# A nanobody against an acidic patch on a WYL domain-containing protein

A helical glutamate sits at the heart of this site on a WYL domain-containing protein from Companilactobacillus. The starting nanobody surrounds it with a tyrosine, an arginine and nonpolar side chains. All structures and binding changes here are computational predictions, not experimental observations.

Target: MQKIQNDYEKNYHDIKFECTLTKLGVELFYKNNYPNMYLKKVNKVYYLYGGYNQEEFDYMVQYLITLGNNVKINYPQELKDAYLAELKRIIAQY

Starting nanobody: QVQLQESGGGLVQAGGSLRLSCAASGSTSSIYGSGWYRQAPGKEREFVAAIRWSGSTSYADSVKGRFTISRDNAKNTVYLQMNSLKPEDTAVYYCAVFAVPRGPKRYWGQGTQVTVSS

Co-folded model of the target and the binder:
């Protein structure tokens, strides 16, 4: 059961994403990571990348908000737009 | 944990309709989104539709305009209304939820067979 469930998550993360992280962003990810997300460093720049499924979209946006100013979403545009919209809603509370 | 029970599958003529249900039990307050997937014999499981905690929805191109996902939060149940069914819609349909009772995880139902005859 658990093995089959894990296999499906690997095979059905159908939306690819990438973010740039600060070094602190990398440390925050290590303290509270998220399934099917991975780190790489290319030419002194840290990247968080992987895949997500449609039903987890809202939760994923909230997770990225927890990284604060330590994350920049490179793609997909839908994820970036939702992240920015959530920031605008947060600002509007003040 | 979260347990899922699909129902509503069956045999239907092309052009017909079915409504699938997915009832969730257990740690249902930890669900942040629900979706439907399907798998035909010899093919990979594919995305059909999703509804997120915000209420926003997404559909595979092959079902847009024919299928509608909805939910009843009081019953912890997600529905897939399937109209204008085609033989190529024949598959086992699986409910999935994204939930965080002890960390983020996807949970799957056992599947329900939908067969569309010409």
């Amino acid at each position: 059961m658990q093995k089959i469930q894990n296999d499906y998550e690997k095979n059905y993360h159908d939306i690819k994403f990438e973010c740039t992280l600060t070094k602190l962003g990398v440390e925050l990810f290590y303290k509270n990571n998220y399934p099917n997300m991975y780190l790489k460093k290319v030419n002194k720049v840290y990247y968080l990348y992987g895949g997500y499924n449609q039903e987890e979209f809202d939760y994923m946006v909230q997770y990225l908000i927890t990284l604060g100013n330590n994350v920049k979403i490179n793609y997909p545009q839908e994820l970036k737009d939702a992240y920015l919209a959530e920031l605008k809603r947060i600002i509007a509370q003040y | 944990q979260v347990q899922l029970q699909e129902s509503g599958g069956g045999l239907v003529q092309a052009g017909g309709s079915l409504r699938l249900s997915c009832a969730a039990s257990g740690s249902t307050s930890s669900i942040y989104g629900s979706g439907w997937y399907r798998q035909a014999p010899g093919k990979e499981r594919e995305f059909v539709a999703a509804i997120r905690w915000s209420g926003s929805t997404s559909y595979a191109d092959s079902v847009k305009g024919r299928f509608t996902i909805s939910r009843d939060n009081a019953k912890n149940t997600v529905y897939l209304q399937m109209n204008s069914l085609k033989p190529e819609d024949t598959a086992v349909y699986y409910c999935a939820v994204f939930a965080v009772p002890r960390g983020p995880k996807r949970y799957w139902g056992q599947g329900t067979q939908v067969t569309v005859s010409s």

Numbering runs sequentially along each chain, without an antibody scheme. The glutamate is the target's Glu55, in a helical stretch that also presents Gln54, Glu56, Asp58 and Tyr59. Every substitution is in the nanobody, and each variant is compared with the parent sequence, the best design up to that point.

## CDR1 and CDR3 around the target helix

With p.Tyr32Lys in CDR1, predicted affinity increases. Both side chains rest against the target's Tyr59, so the contact does not require a ring. Lysine's positive charge may suit this acidic surface, although no new salt bridge appears. Lys32 joins the parent sequence.

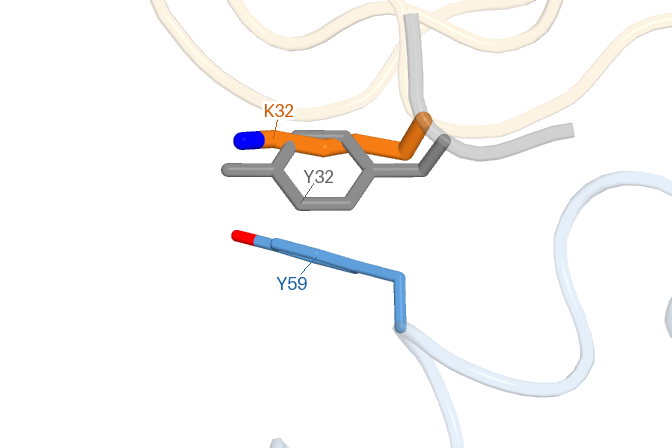
Position 32 in p.Tyr32Lys beside target Tyr59, with the old side chain gray, the new one orange and target residues blue. The close-ups each come from a single predicted structure, whose polar contacts are dashed; the text follows the consensus of the predictions, so the two can differ.

In CDR3, p.Arg106Trp is predicted to be severely damaging. The arginine hydrogen-bonds to the target's Asn53 and forms a salt bridge with its Glu55. Tryptophan is bulky and uncharged, so it cannot supply that bridge, and the model finds no reliable binding arrangement.

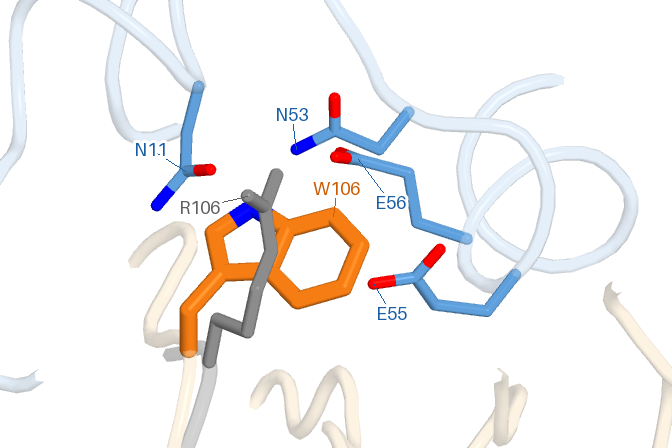
The p.Arg106Trp variant overlaid on the parent pose, near target Asn53, Glu55 and Glu56.

Predicted affinity decreases sharply with p.Ala96Pro, at the base of CDR3. The alanine only grazes the target's Glu55, yet the variant has no convincing placement. Proline removes a backbone hydrogen-bond donor and may distort the strand leading into the loop.

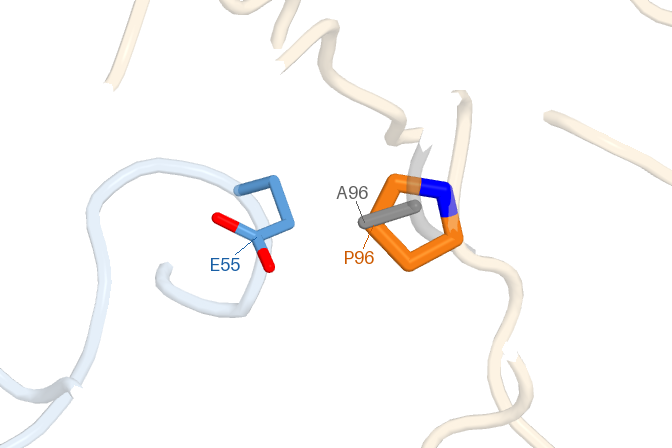
A close-up of p.Ala96Pro near target Glu55.

## CDR2 and CDR3 on either side of Glu55

The CDR2 substitution p.Ser58Pro is predicted to be advantageous. Serine and proline both lie against the target's Gln54, so the contacts do not explain the gain. Proline might fit more snugly or steady the backbone. It is carried forward with Lys32.

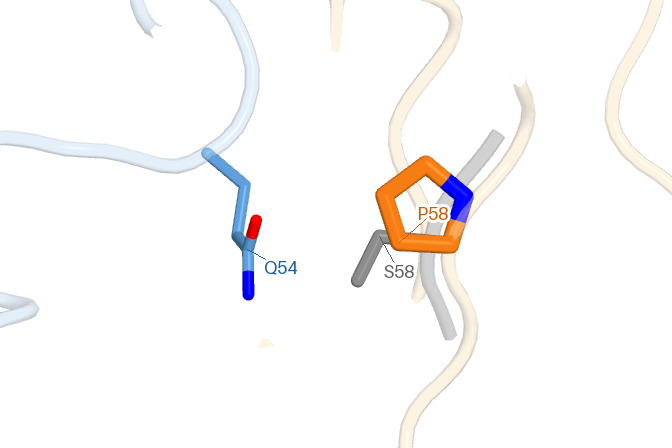
A close-up of p.Ser58Pro beside target Gln54.

Combining p.Lys32Met, p.Arg52Met and p.Arg106His decreases predicted affinity. In the parent, CDR2's Arg52 hydrogen-bonds to the target's Gln54, lies along Phe57 and Asp58, and pairs with Glu78. The variant binds in a different pose, with Met32 on target Lys16 and Tyr49, Met52 on Val42 and Tyr47, and His106 hydrogen-bonded to Lys40. Losing positive charge may loosen the original hold, but no single substitution can be blamed.

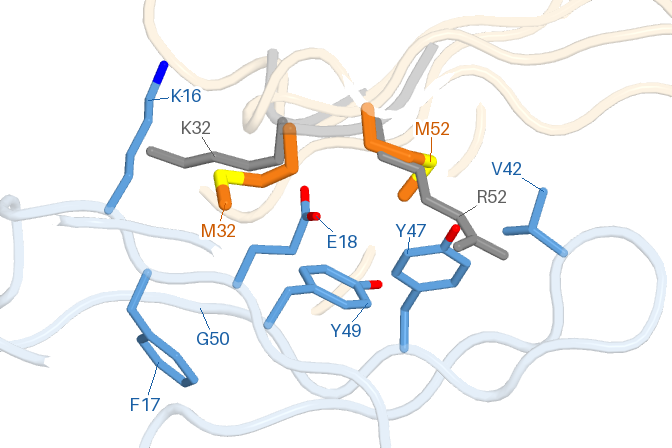
Substitutions p.Arg52Met and p.Lys32Met near target Lys16, Val42, Tyr47 and Tyr49, with the parent overlaid on the variant's pose.

On its own, p.Arg106Asn brings a large decrease in predicted affinity. The parent's arginine runs past the target's Glu9, Tyr12 and Asn53 and pairs with Glu55, whereas the variant cannot be placed reliably. Asparagine is polar but short and neutral. Together with the tryptophan result, this suggests a need for reach and charge.

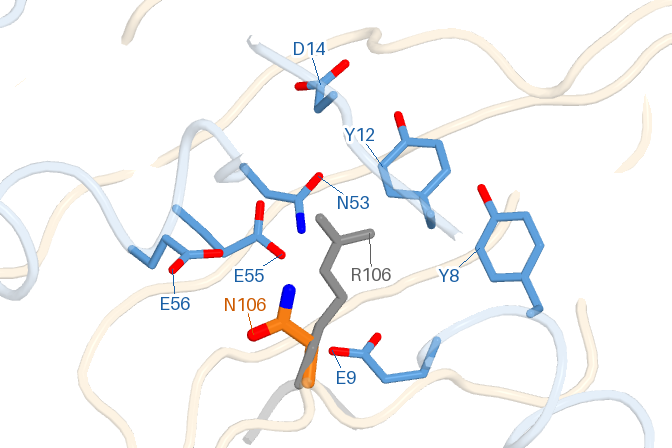
The p.Arg106Asn variant overlaid on the parent pose, near target Glu9, Tyr12, Asn53 and Glu55.

The combination of p.Gly33Arg, p.Pro58His and p.Arg106Lys is predicted to be highly damaging. It alters a glancing contact with the target's Glu55, the packing on Gln54 and the salt-bridging side chain, and no credible complex emerges. Lysine keeps the charge at 106, but its own effect cannot be separated from the others.

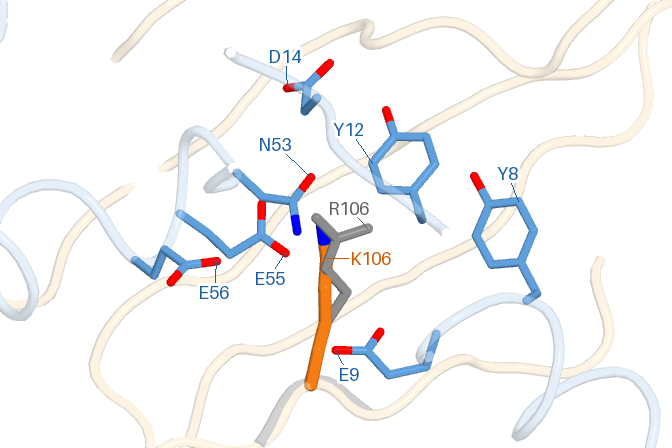
Substitution p.Arg106Lys overlaid on the parent pose, near target Glu9, Tyr12, Asn53 and Glu55.

With p.Gly33Arg alone, predicted affinity also decreases steeply. This CDR1 glycine lies at the edge of the target's Glu55, where a positive charge might seem welcome, but the pose becomes uncertain. There may be no room for arginine, or the loop may need glycine's flexibility. This substitution could account for the previous result by itself.

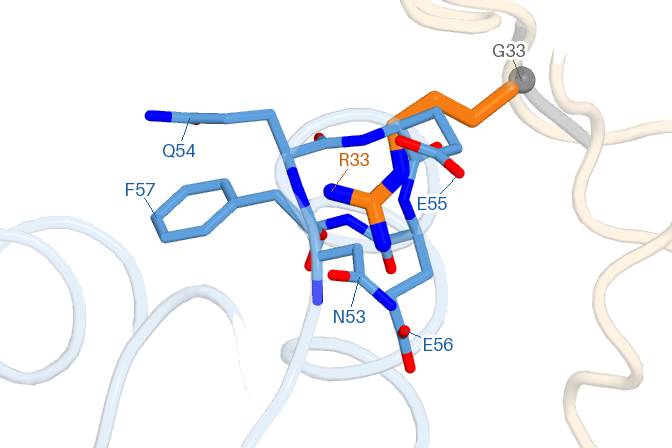
The p.Gly33Arg variant overlaid on the parent pose, near target Gln54, Glu55 and Glu56.

## The helix face from Gln54 to Tyr59

In CDR3, p.Phe98Arg is predicted to be damaging. Phenylalanine covers the target's Glu55, Glu56 and Tyr59. Arginine gains a salt bridge to Glu56 and a hydrogen bond to Asn53, but gives up Tyr59. As the pose shifts, nanobody Tyr37 gains a hydrogen bond to target Asp14, while Arg52 stops packing on Asp58. The new polar contacts apparently do not repay the lost packing.

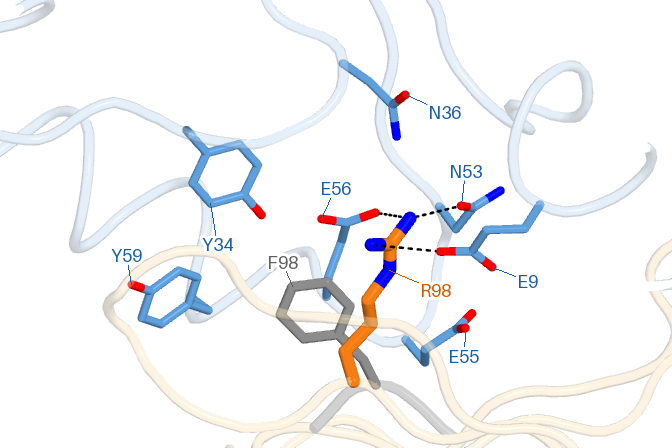
A close-up of p.Phe98Arg among target Asn53, Glu55, Glu56 and Tyr59.

Predicted affinity decreases when p.Ala50Ser, p.Ser54Gly and p.Phe98Ser are combined. In CDR2, Ser50 trades alanine's packing on target Gln54 and Glu55 for a hydrogen bond to Glu55, and Gly54 keeps only the backbone hydrogen bond to Asp58. The pose shifts, bringing nanobody Pro104 onto target Tyr34 and again costing Arg52 its packing on Asp58. Like Arg98, Ser98 misses the target's Tyr59, which hints that the ring matters, though the other substitutions may contribute.

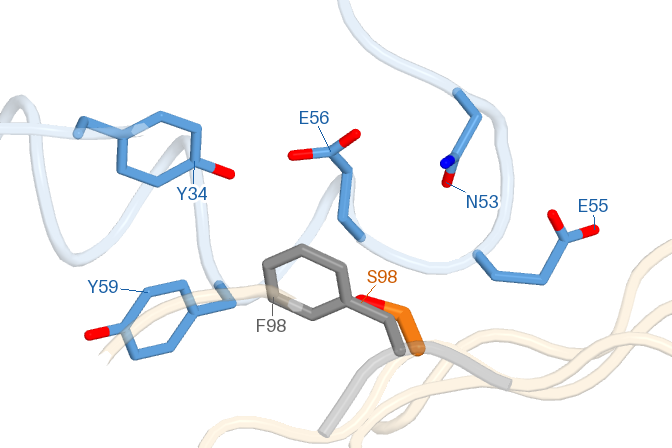
A close-up of p.Phe98Ser among target Glu55, Glu56 and Tyr59.

The substitution p.Arg52Trp is predicted to be very damaging. Arginine hydrogen-bonds to both the backbone and side chain of the target's Gln54 and forms the salt bridge with Glu78. A rigid, neutral indole is unlikely to reproduce that network, and the model settles on no dependable pose.

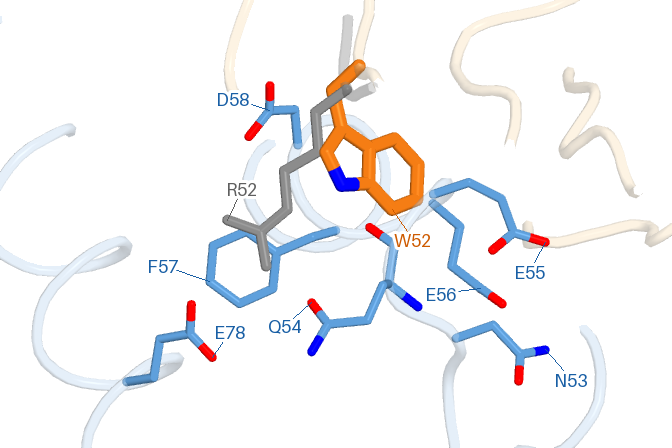
The p.Arg52Trp variant overlaid on the parent pose, near target Gln54, Phe57, Asp58 and Glu78.

Together, p.Arg52Lys, p.Phe98Tyr and p.Arg106Asn greatly decrease predicted affinity. The arginines that pair with target Glu78 and Glu55 are both replaced, the ring over Tyr59 gains a hydroxyl, and the placement becomes unreliable. Asn106 is already very costly alone, so this says little about Lys52 or Tyr98.

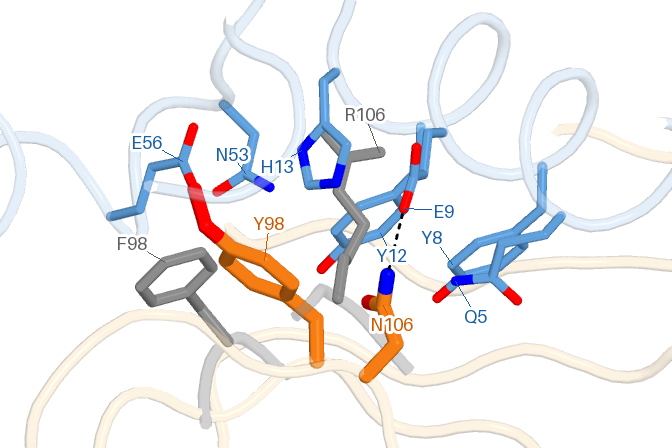
Substitutions p.Phe98Tyr and p.Arg106Asn near target Glu9, Tyr12, Asn53 and Glu56.

A variant carrying p.Ser34Asn, p.Arg52Lys and p.Pro104Leu is predicted to be strongly damaging. In the parent, CDR1's Ser34 brushes the target's Glu55, and CDR3's Pro104 sits against Pro35 and Tyr59. The variant yields no trustworthy complex. Lysine may be unable to match Arg52's branched hydrogen bonding, but crowding at 34 or a reshaped CDR3 is also possible.

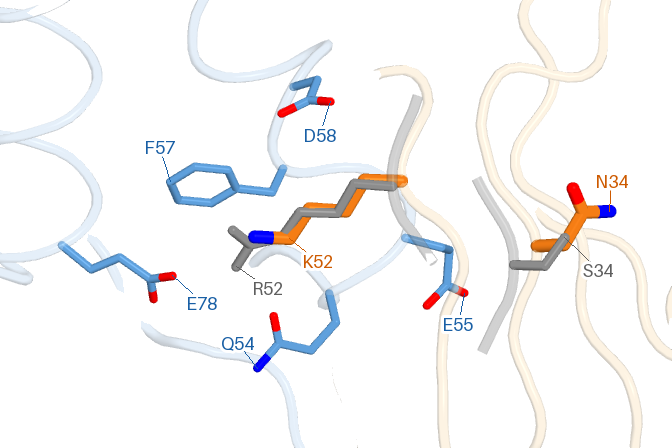
Substitutions p.Arg52Lys and p.Ser34Asn near target Gln54, Glu55, Asp58 and Glu78.

## The CDR3 loop and the rim of the site

The substitution p.Val100Leu is predicted to be tolerated, with essentially no change in affinity. Both residues touch the target's Tyr59, and the extra carbon finds no new partner. The parent keeps valine.

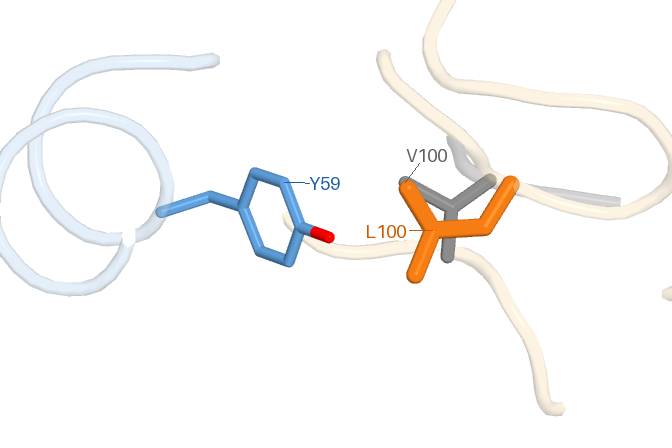
A close-up of p.Val100Leu beside target Tyr59.

With p.Lys105Pro, predicted affinity decreases drastically. Lys105 has no consistent contact with the target, so direct contacts cannot explain why the pose becomes uncertain. Proline may bend CDR3 and displace the neighboring Arg106, and it also removes a positive charge.

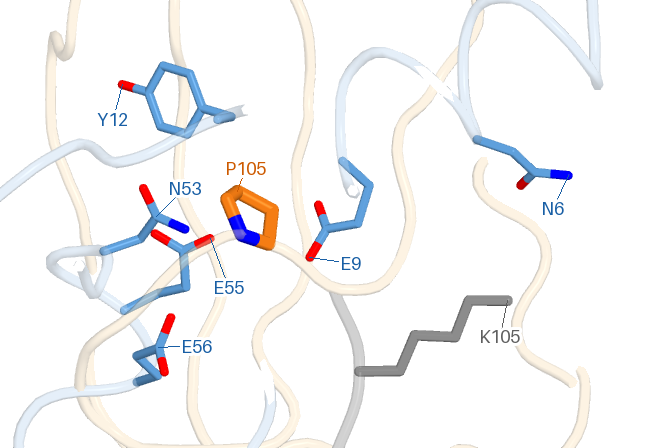
The p.Lys105Pro variant overlaid on the parent pose, near target Glu9, Tyr12 and Glu55.

Introducing p.Gly33Glu, p.Ser54Thr and p.Arg106Pro is predicted to be severely damaging. The changes put an acid near the target's Glu55, branch the side chain that hydrogen-bonds to Asp58, and remove Glu55's salt-bridge partner. No reliable arrangement results. Positions 33 and 106 are plausible causes, since both are sensitive to single substitutions.

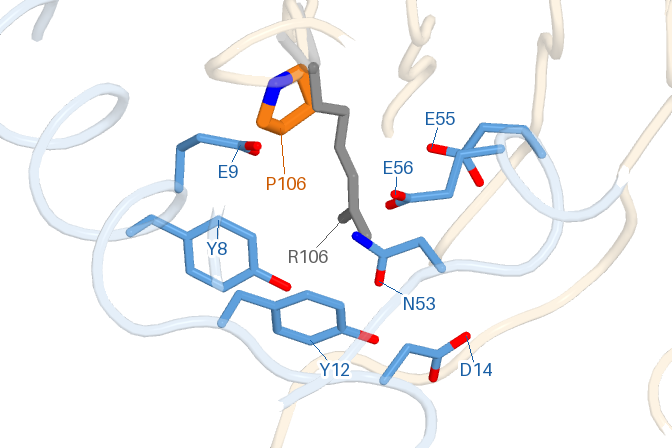
Substitution p.Arg106Pro overlaid on the parent pose, near target Glu9, Tyr12, Asn53 and Glu55.

For p.Trp53His, p.Phe98His and p.Pro104Asn together, the decrease in predicted affinity is large. CDR2's Trp53 makes only marginal contact with the target's Asp58, while Phe98 and Pro104 both lean on Tyr59. The variant has no convincing pose. Weaker packing around that tyrosine is one possible reason, though the individual effects are unresolved.

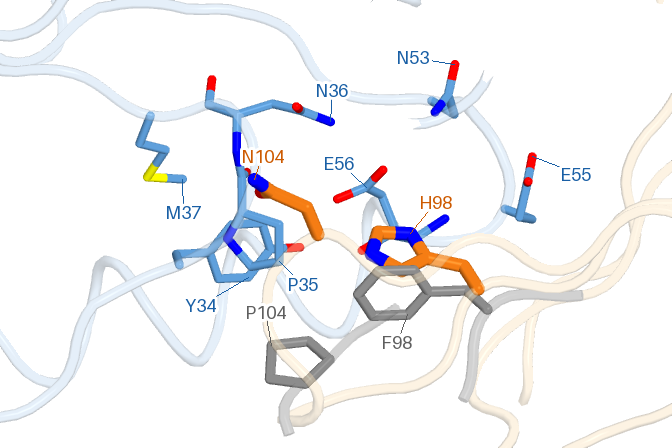
Substitutions p.Phe98His and p.Pro104Asn near target Tyr34, Pro35, Glu55 and Glu56.

With p.Ser54Gly, p.Val100Ala and p.Pro104Lys, predicted affinity increases greatly. Gly54 loses serine's side-chain hydrogen bond to the target's Asp58 but keeps the backbone one, and Ala100 still touches Tyr59. Lys104 retains proline's contacts with target Pro35 and Tyr59, adds packing on Tyr34, and hydrogen-bonds to Asn32 and the backbone of Asn33. Elsewhere, nanobody Trp53 gains contact with target Tyr59, and Arg106 hydrogen-bonds to the backbone of Tyr12. Lysine's reach into the target loop is an appealing explanation, but no variant isolates it. All three substitutions are kept.

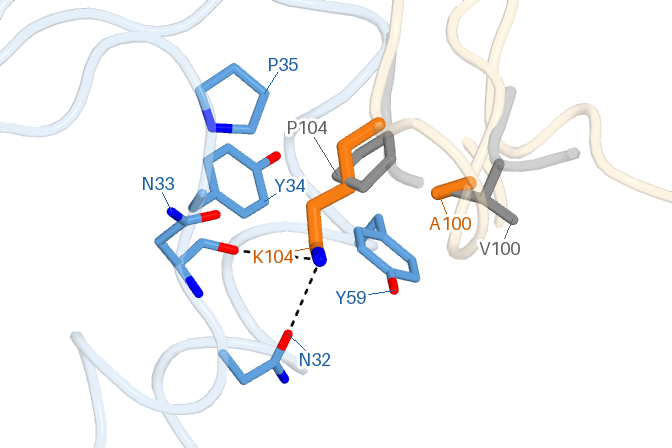
Substitutions p.Pro104Lys and p.Val100Ala near target Asn32, Asn33, Tyr34, Pro35 and Tyr59.

## What the target wants from a binder

The best design carries p.Tyr32Lys, p.Ser54Gly, p.Ser58Pro, p.Val100Ala and p.Pro104Lys. Its interface is modelled with confidence, and its predicted affinity is far above that of the starting nanobody.

Final nanobody: QVQLQESGGGLVQAGGSLRLSCAASGSTSSIKGSGWYRQAPGKEREFVAAIRWGGSTPYADSVKGRFTISRDNAKNTVYLQMNSLKPEDTAVYYCAVFAAPRGKKRYWGQGTQVTVSS

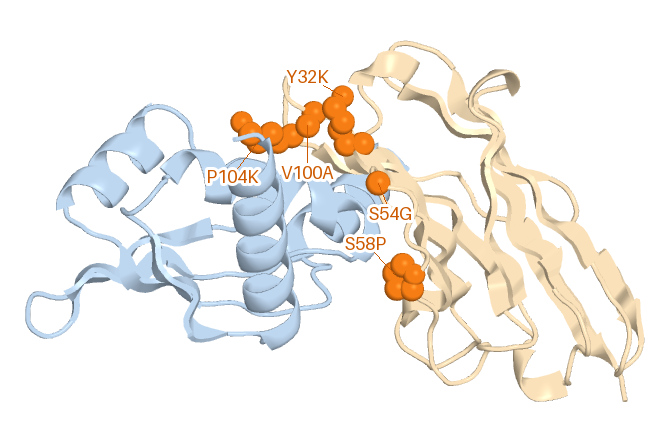
The final complex, with the target pale blue, the nanobody pale orange and side chains that differ from the start as orange spheres.

The predictions favor arginine at nanobody positions 52 and 106, pairing with the target's Glu78 and Glu55 and hydrogen-bonding to Gln54 and Asn53. They also favor covering target Tyr59 with Phe98, supported by Lys32, Trp53 and a small or medium aliphatic residue at 100. Proline suits position 58, against target Gln54. A long, positive side chain at 104 is favored in the company of Gly54 and Ala100.

The nanobody framework contributes too, though no variant tests it. Tyr37 hydrogen-bonds to the target's Glu55, while Arg45, Phe47 and Trp108 meet the patch formed by Tyr8, Tyr12 and Gln54.

The predictions argue against tryptophan at 52 or 106, asparagine at 106, and proline at 96 or 105. Positive charge also needs the right location: even beside the target's glutamates, arginine is predicted to bind less well than glycine at 33 or phenylalanine at 98.